# Shaping a minibinder for a metal-sensitive transcriptional regulator

The target was a metal-sensitive transcriptional regulator from a Chloroflexota bacterium.

Target sequence: MSDASSDRQRDEILNRLRRVEGQIRGIQRMVEQGRDCEAIVTQLLAARAALSKAGLEIMSTHIEHCLTVERDGTGPSGLDRVVSYFLQFAEPPAQAPCIGDEDLSRPG

Starting binder, 94 residues: GELVLSEEMAEELLEEIDEQIEEAEEEGDSEAEIRFLRFLRRKVARLIRRGEIRMADFVPIFRDIARRLPKMSPAARRRIGRIVKKTNRLFANA

Predicted starting complex, target first:
Amino acid sequence: MSDASSDRQRDEILNRLRRVEGQIRGIQRMVEQGRDCEAIVTQLLAARAALSKAGLEIMSTHIEHCLTVERDGTGPSGLDRVVSYFLQFAEPPAQAPCIGDEDLSRPG
Amino acid sequence: GELVLSEEMAEELLEEIDEQIEEAEEEGDSEAEIRFLRFLRRKVARLIRRGEIRMADFVPIFRDIARRLPKMSPAARRRIGRIVKKTNRLFANA
């Protein structure tokens, strides 16, 4: 069957998510053991980077679908949304929010 | 926590953009659309020359793309999609 490419893409995403899961378990142990805050936060930042990579892989896999759907007239909103999500992953967290600023919902 | 591309990875992105420009010229895309691809190429090449290529460095590039996407032809949107896909895959492997 010709599904090997789809299975490989799914397995890659799952492998990235499993790595993040393992990192979170490691952080839990560090907290239980009373490790210092700097060591714990360092590992939390590493887990965040790994989760970002999983998100990027999901979006890359989804872009192929978006390009296909564009031709049937449902519009290219999927590509526009992927570009928007990249911006959310790439931008630094906003400073303290201003009144009326909807950027509060952006991921850090 | 920051994702950073190696110089080799950034060169792969430049190669993808060059491929899309070549195809756009061969298929007769509009001059405006080809100019935008060259503009993107120039911005990526500039990042490579500076040496440090963080995901945040792509924010202005992706904002430019976001502004142009609604006005692009279907062919141009597909070319941009391939460039965005390549960028996402490179940072996923950073």

The site was a largely helical surface, with a hydrophobic stretch formed by target L56, I63, L67, L79, V83, F86, L87, F89 and A90. Charged target residues bordered it, including R16, K53, E64, E70, R71, D80 and E91. The binder covered it with helices 3 and 4 and its N-terminal loop.

Every structure and every effect on binding described here came from computation rather than experiment. Each candidate was made from, and compared with, the best design so far, called the template.

## 1. G1S, E7D and F91L

The first candidate combined G1S, E7D and F91L, and predicted affinity rose. In binder helix 4, F91 had packed against target F86, whereas L91 reached both F86 and L56. A branched aliphatic side chain may have fitted between these hydrophobic residues more easily than a rigid ring.

At the N-terminus, S1 formed a hydrogen bond with target R48, where glycine had only grazed the surface. Position 7, in helix 1, had no lasting target contact as either acid. Elsewhere, binder I80 gained target L79, while binder V84 and T87 lost target V83 and F86, respectively. No single change could be credited, and all three entered the template.

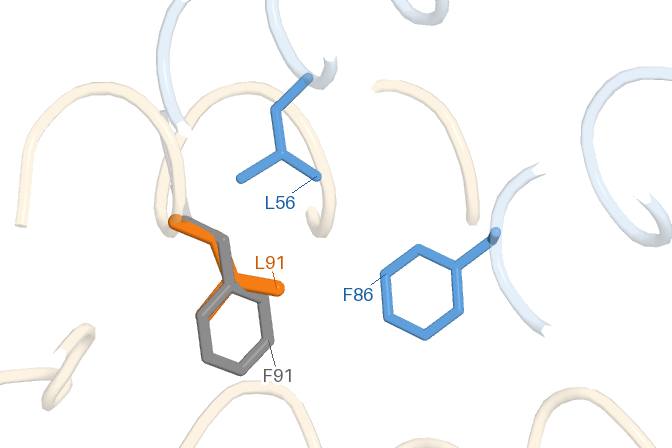
F91L beside target L56 and F86, with the old side chain in gray, the new one in orange and target residues in blue. Throughout, dashed lines are the polar contacts of just the one model drawn; some don't hold up in repeat predictions, and the text doesn't count them.

## 2. L91K

With L91K, predicted affinity fell sharply. The leucine had rested against target L56 and F86, but the lysine variant could not be placed on the target with confidence, so its contacts were unknown. Burying a charge among nonpolar side chains costs favorable interactions with water, a likely reason for the loss. The template kept L91.

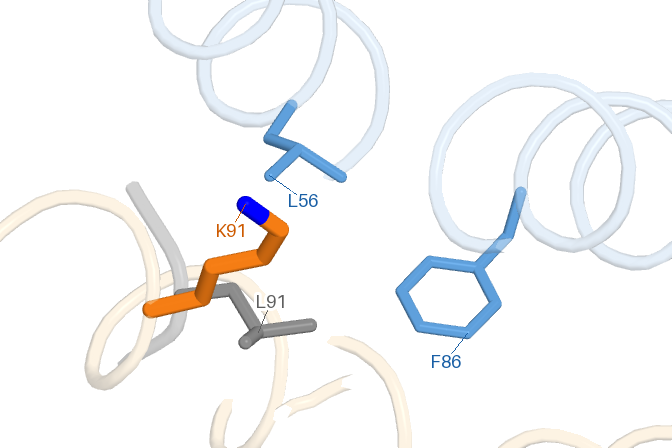
L91K with target L56 and F86.

## 3. M55I, K85R and A92G

The candidate carrying M55I, K85R and A92G was expected to be a weaker binder. From helix 3, M55 had spanned target L56, F86, F89 and A90. The shorter isoleucine kept L56 and A90 but missed both aromatic rings.

In helix 4, R85 lost the lysine's salt bridge to target E64 and its contact with S60, although it reached L67. G92 gave up the alanine's packing on target L56 and its backbone hydrogen bond to R16, and glycine also tends to destabilize helices. Any of these losses could have contributed, and none of the changes was kept.

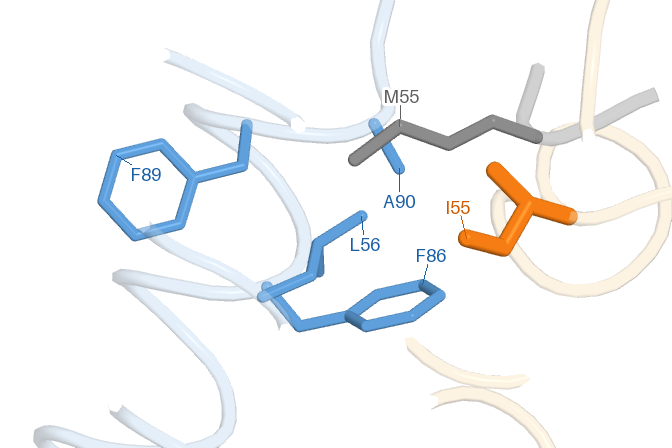
M55I among target L56, F86, F89 and A90.

## 4. E2D, F62Y and N93Y

Together, E2D, F62Y and N93Y produced a large decrease in predicted affinity. In helix 3, Y62 retained the phenylalanine's contacts with target V83, F86 and L87, but brought a hydroxyl into a nonpolar setting where it may have lacked a partner.

At the end of helix 4, Y93 only brushed target R16, to which the asparagine had hydrogen bonded. Position 2 lost a marginal contact with target A49, and binder L91 slipped off target L56. The cause could not be narrowed to one change, and the template stood.

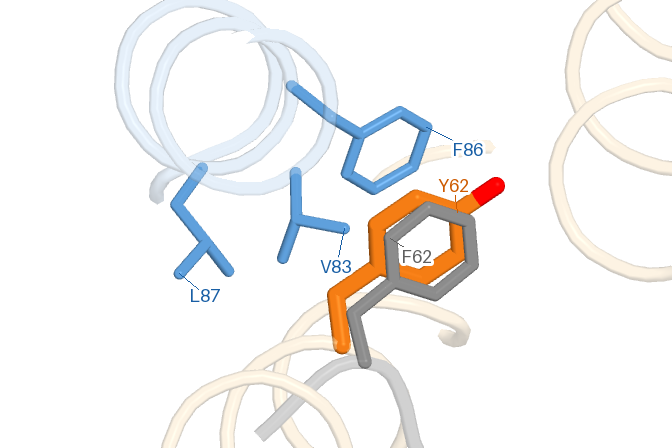
F62Y against target V83, F86 and L87.

## 5. E2L, M55A and G81Q

A candidate with E2L, M55A and G81Q ranked far lower and yielded no reliable model of the complex. Alanine was too short to replace the reach of M55 across target L56, F86, F89 and A90. Binder G81, in helix 4, had lain close to target I63, L67 and L79, where glutamine might have been crowded. Binder E2 had scarcely met the target. Lost packing and crowding were both plausible explanations, and the candidate was discarded.

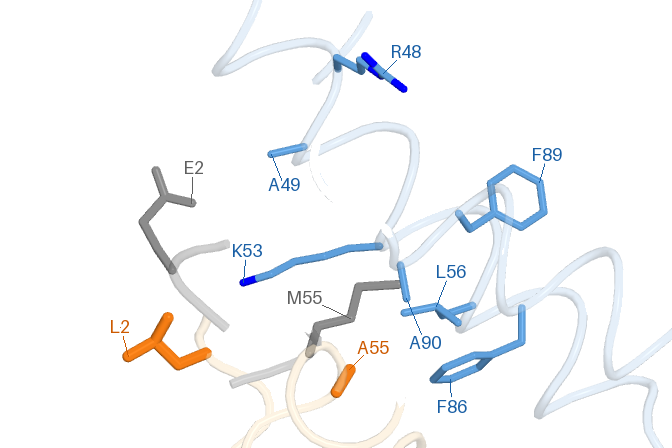
M55A and E2L with target R48, A49, K53, L56, F86, F89 and A90.

## 6. K85L

Predicted affinity increased with K85L alone. The lysine in helix 4 had packed on target S60, I63 and E64 and formed a salt bridge with E64. Leucine kept the contacts with S60 and I63 and gave up the ion pair.

An exposed salt bridge often contributes little, because water competes for both charges. Covering I63 with a nonpolar side chain was apparently worth more. L85 joined the template.

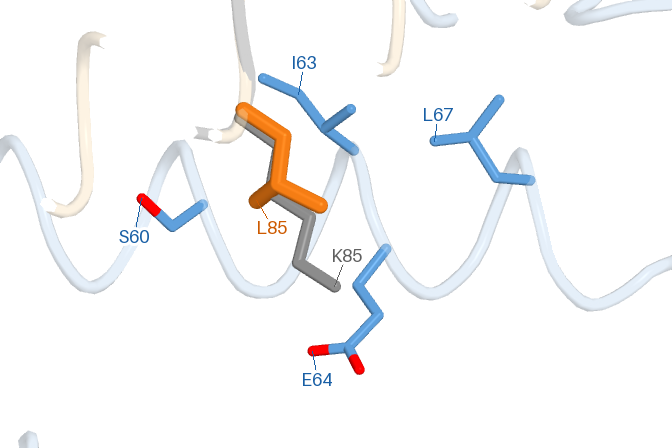
K85L near target S60, I63, E64 and L67.

## 7. R77M

R77M left predicted affinity essentially unchanged. In helix 4, the arginine had formed a salt bridge with target D80 and a hydrogen bond to the backbone of G75. Methionine instead packed on target G75 and P76, and binder P74 gained contacts with target G73, T74 and G75. The new packing may have offset the lost polar interactions. The template retained R77.

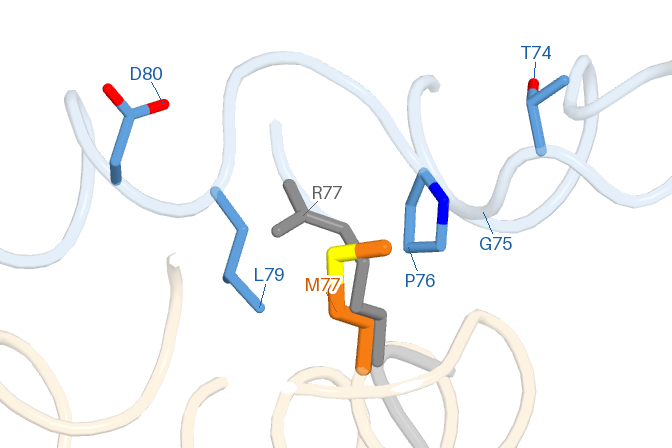
R77M near target T74, G75, P76, L79 and D80.

## 8. A56M

The A56M candidate ranked about level with the template. Both alanine and methionine at this helix 3 position made only glancing contact with target A90. The extra hydrophobic bulk seemed to find nothing to pack against, and the change was not adopted.

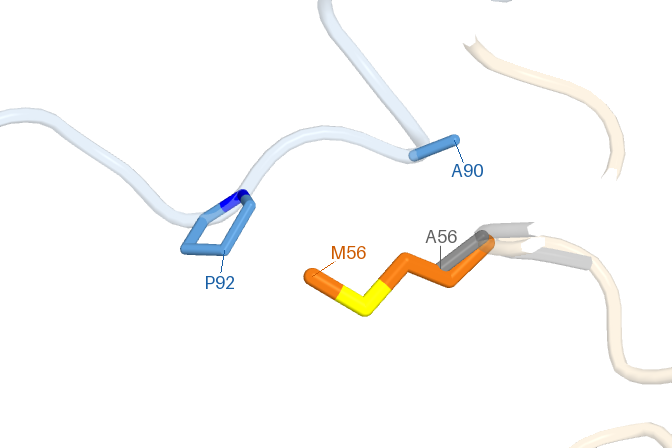
A56M beside target A90 and P92.

## 9. F58V, R77P and L85M

Predicted affinity decreased when F58V, R77P and L85M were combined. In helix 3, V58 still met target F86, but with a smaller surface than the ring had offered. P77 lost the arginine's bonds to target G75 and D80, although R77M had suggested that these were replaceable. Proline could also have altered the local backbone.

M85 kept target S60 and I63, added E64 and L67, and made a backbone hydrogen bond to S60. Wider contact at one position thus did not ensure a better candidate, and the template stayed as it was.

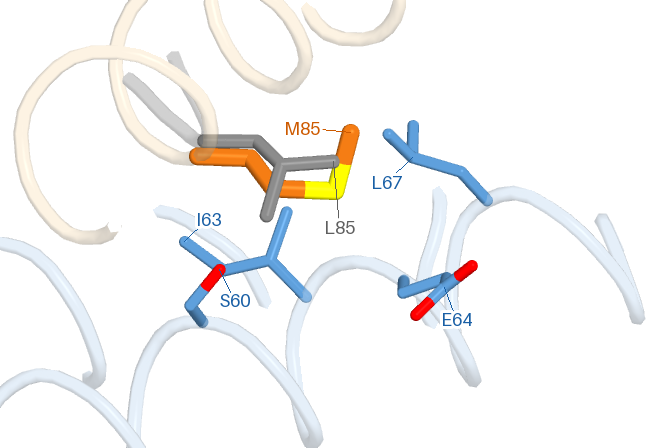
L85M with target S60, I63, E64 and L67.

## 10. R77Q

R77Q made no appreciable difference to predicted affinity. Glutamine packed on target P76 in place of the arginine's bonds to G75 and D80. Nearby, binder P74 met target T74 and G75, and binder R78 formed a salt bridge with target E70. As with methionine, this edge of the interface appeared able to compensate for the missing charge. The change was not carried forward.

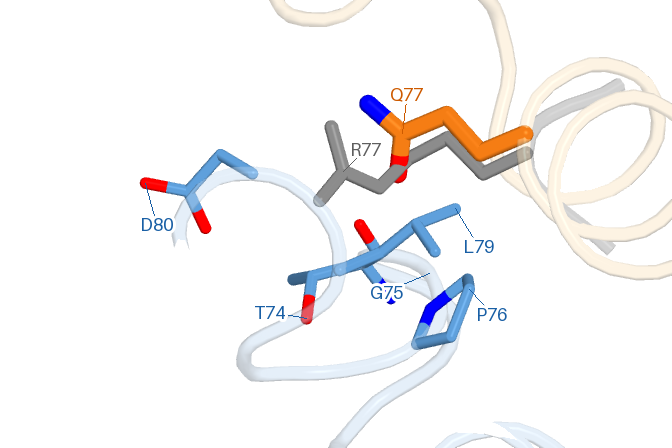
R77Q near target T74, G75, P76, L79 and D80.

## 11. L3K

L3K was expected to give a weaker binder. In the N-terminal loop, leucine had packed against target K53, whose long hydrocarbon stem can act as a hydrophobic surface. The new lysine held no consistent contact, perhaps because the like charges repelled. Although binder A92 gained packing on target L56, the template kept L3.

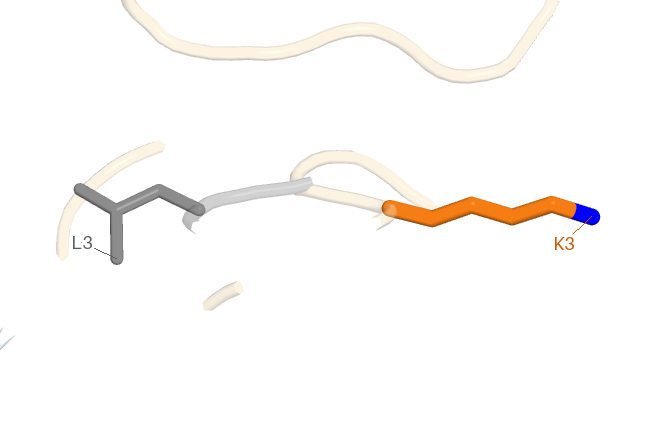
L3K, with the old binder laid onto the new pose and no target residue near enough to be drawn.

## 12. A66F

Predicted affinity held roughly steady with A66F. Alanine in helix 3 had just skimmed target V83 and L87, while phenylalanine packed on D80, V83 and S84. Two of these partners were polar, so the cost of shielding them from water may have canceled the benefit of more contact. A66 remained.

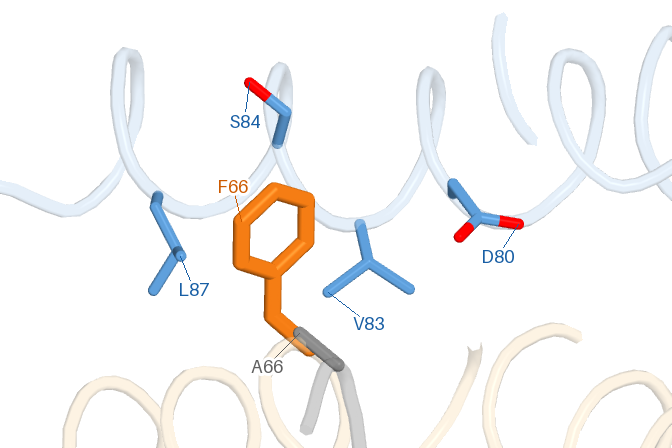
A66F with target D80, V83, S84 and L87.

## 13. R78F

The R78F candidate was expected to be a stronger binder. Arginine in helix 4 had packed on target L67, and phenylalanine extended that contact to E70 and R71. The ring probably covered the leucine and the aliphatic portions of its charged neighbors, and the change also removed a positive charge near R71.

Binder R77 gained a salt bridge with target E70, and binder L85 reached target E64. F78 became part of the template.

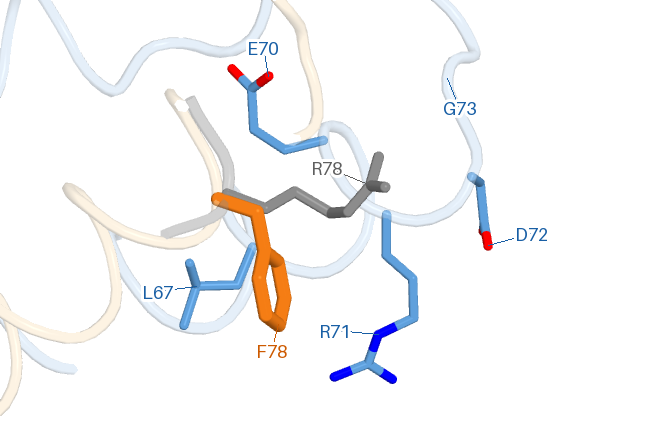
R78F beside target L67, E70 and R71.

## 14. N88L

With N88L, predicted affinity neither rose nor fell noticeably. Asparagine in helix 4 had contacted target L56 and F86, whereas leucine met M59, S60 and F86. Binder V84 and A92 gained packing, but binder R77 lost its salt bridge to target E70 and binder R82 left target L67. The gains and losses seemed to balance, and N88 was retained.

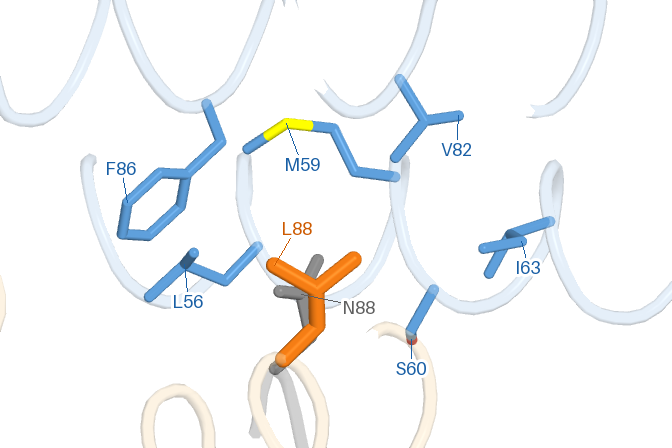
N88L among target L56, M59, S60, I63, V82 and F86.

## 15. I80V

I80V ranked much the same as the template. Neither side chain at this helix 4 position stayed in contact with the target, so removing a methyl group probably mattered little. Binder L3 and V84 picked up target A49 and V83, respectively, without evident benefit. The template kept I80.

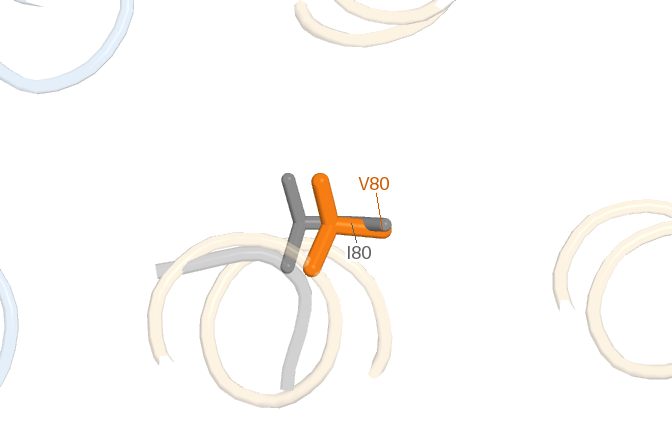
I80V, with no target residue close enough to be shown.

## 16. A56S

A56S had little effect on predicted affinity. Serine, like alanine, lay only lightly against target A90. Since methionine had also been neutral, binder position 56 appeared too peripheral for these differences in size or polarity to matter. The alanine stayed.

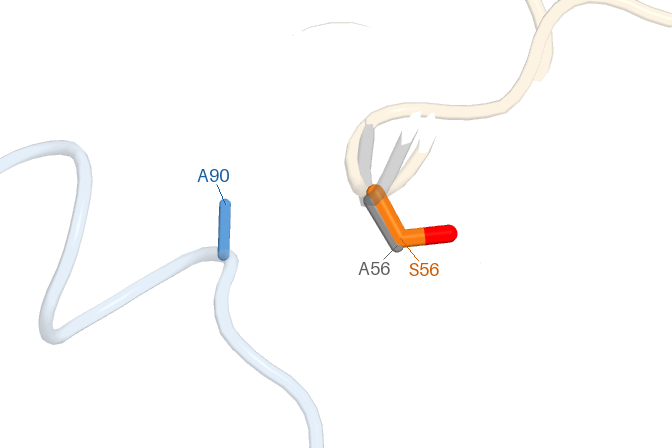
A56S beside target A90.

## 17. L3F, V59I and L69F

The combination of L3F, V59I and L69F made predicted affinity fall steeply. In the loop, F3 added target S52 to the contact with K53. In helix 3, I59 added target E91 to L87 and A90, while F69 kept L79 and D80 but lost V83.

Binder R77 also lost its salt bridges to target E70 and D80, and binder R82 lost target L67. The three larger side chains may have disturbed the seating of the helices, but the contacts did not single out a cause. The candidate was set aside.

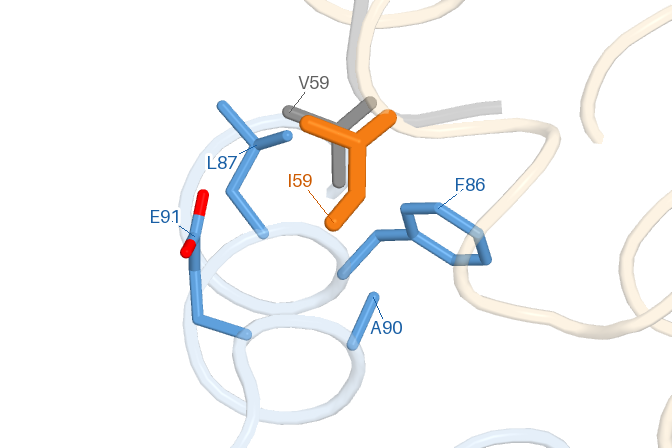
V59I with target F86, L87, A90 and E91.

## The resulting design

The best design overall was candidate 13, carrying G1S, E7D, R78F, K85L and F91L. It ranked far higher than the starting binder, and its interface was predicted with confidence.

Final sequence: SELVLSDEMAEELLEEIDEQIEEAEEEGDSEAEIRFLRFLRRKVARLIRRGEIRMADFVPIFRDIARRLPKMSPAARFRIGRIVLKTNRLLANA

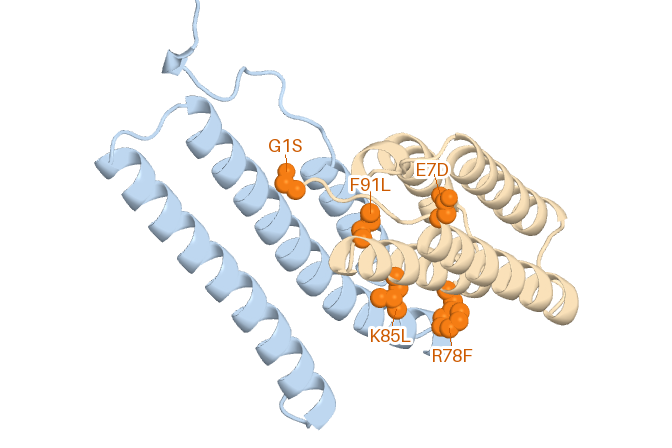
The final complex, with the target in pale blue, the binder in pale orange and side chains that differ from the start as orange spheres.

## What the target wanted from a binder

The predictions favored hydrophobic coverage of the site by two helices. In binder helix 3, M55, F58, V59, F62, I65 and L69 covered the surface from target L79 to A90. None was changed alone, but candidates that included a shorter residue at 55 or 58, a hydroxyl at 62, or more bulk at 59 and 69 all ranked lower.

In binder helix 4, the clearest preferences were for phenylalanine at 78, over target L67, E70 and R71, and leucine at 85, against target I63. Binder position 91 favored a nonpolar side chain beside target F86, and position 3 favored leucine over lysine against target K53. Salt bridges from binder R63 and R89 to target E91 and E64, respectively, and a backbone hydrogen bond from binder A92 to target R16 completed the rim.

The predictions argued against lysine at binder position 3 and especially at 91. Binder positions 56, 66, 77, 80 and 88 tolerated the single changes tried without improving. Added hydrophobic surface was favored only in particular places, most clearly where it replaced a charged side chain already lying on a nonpolar target residue.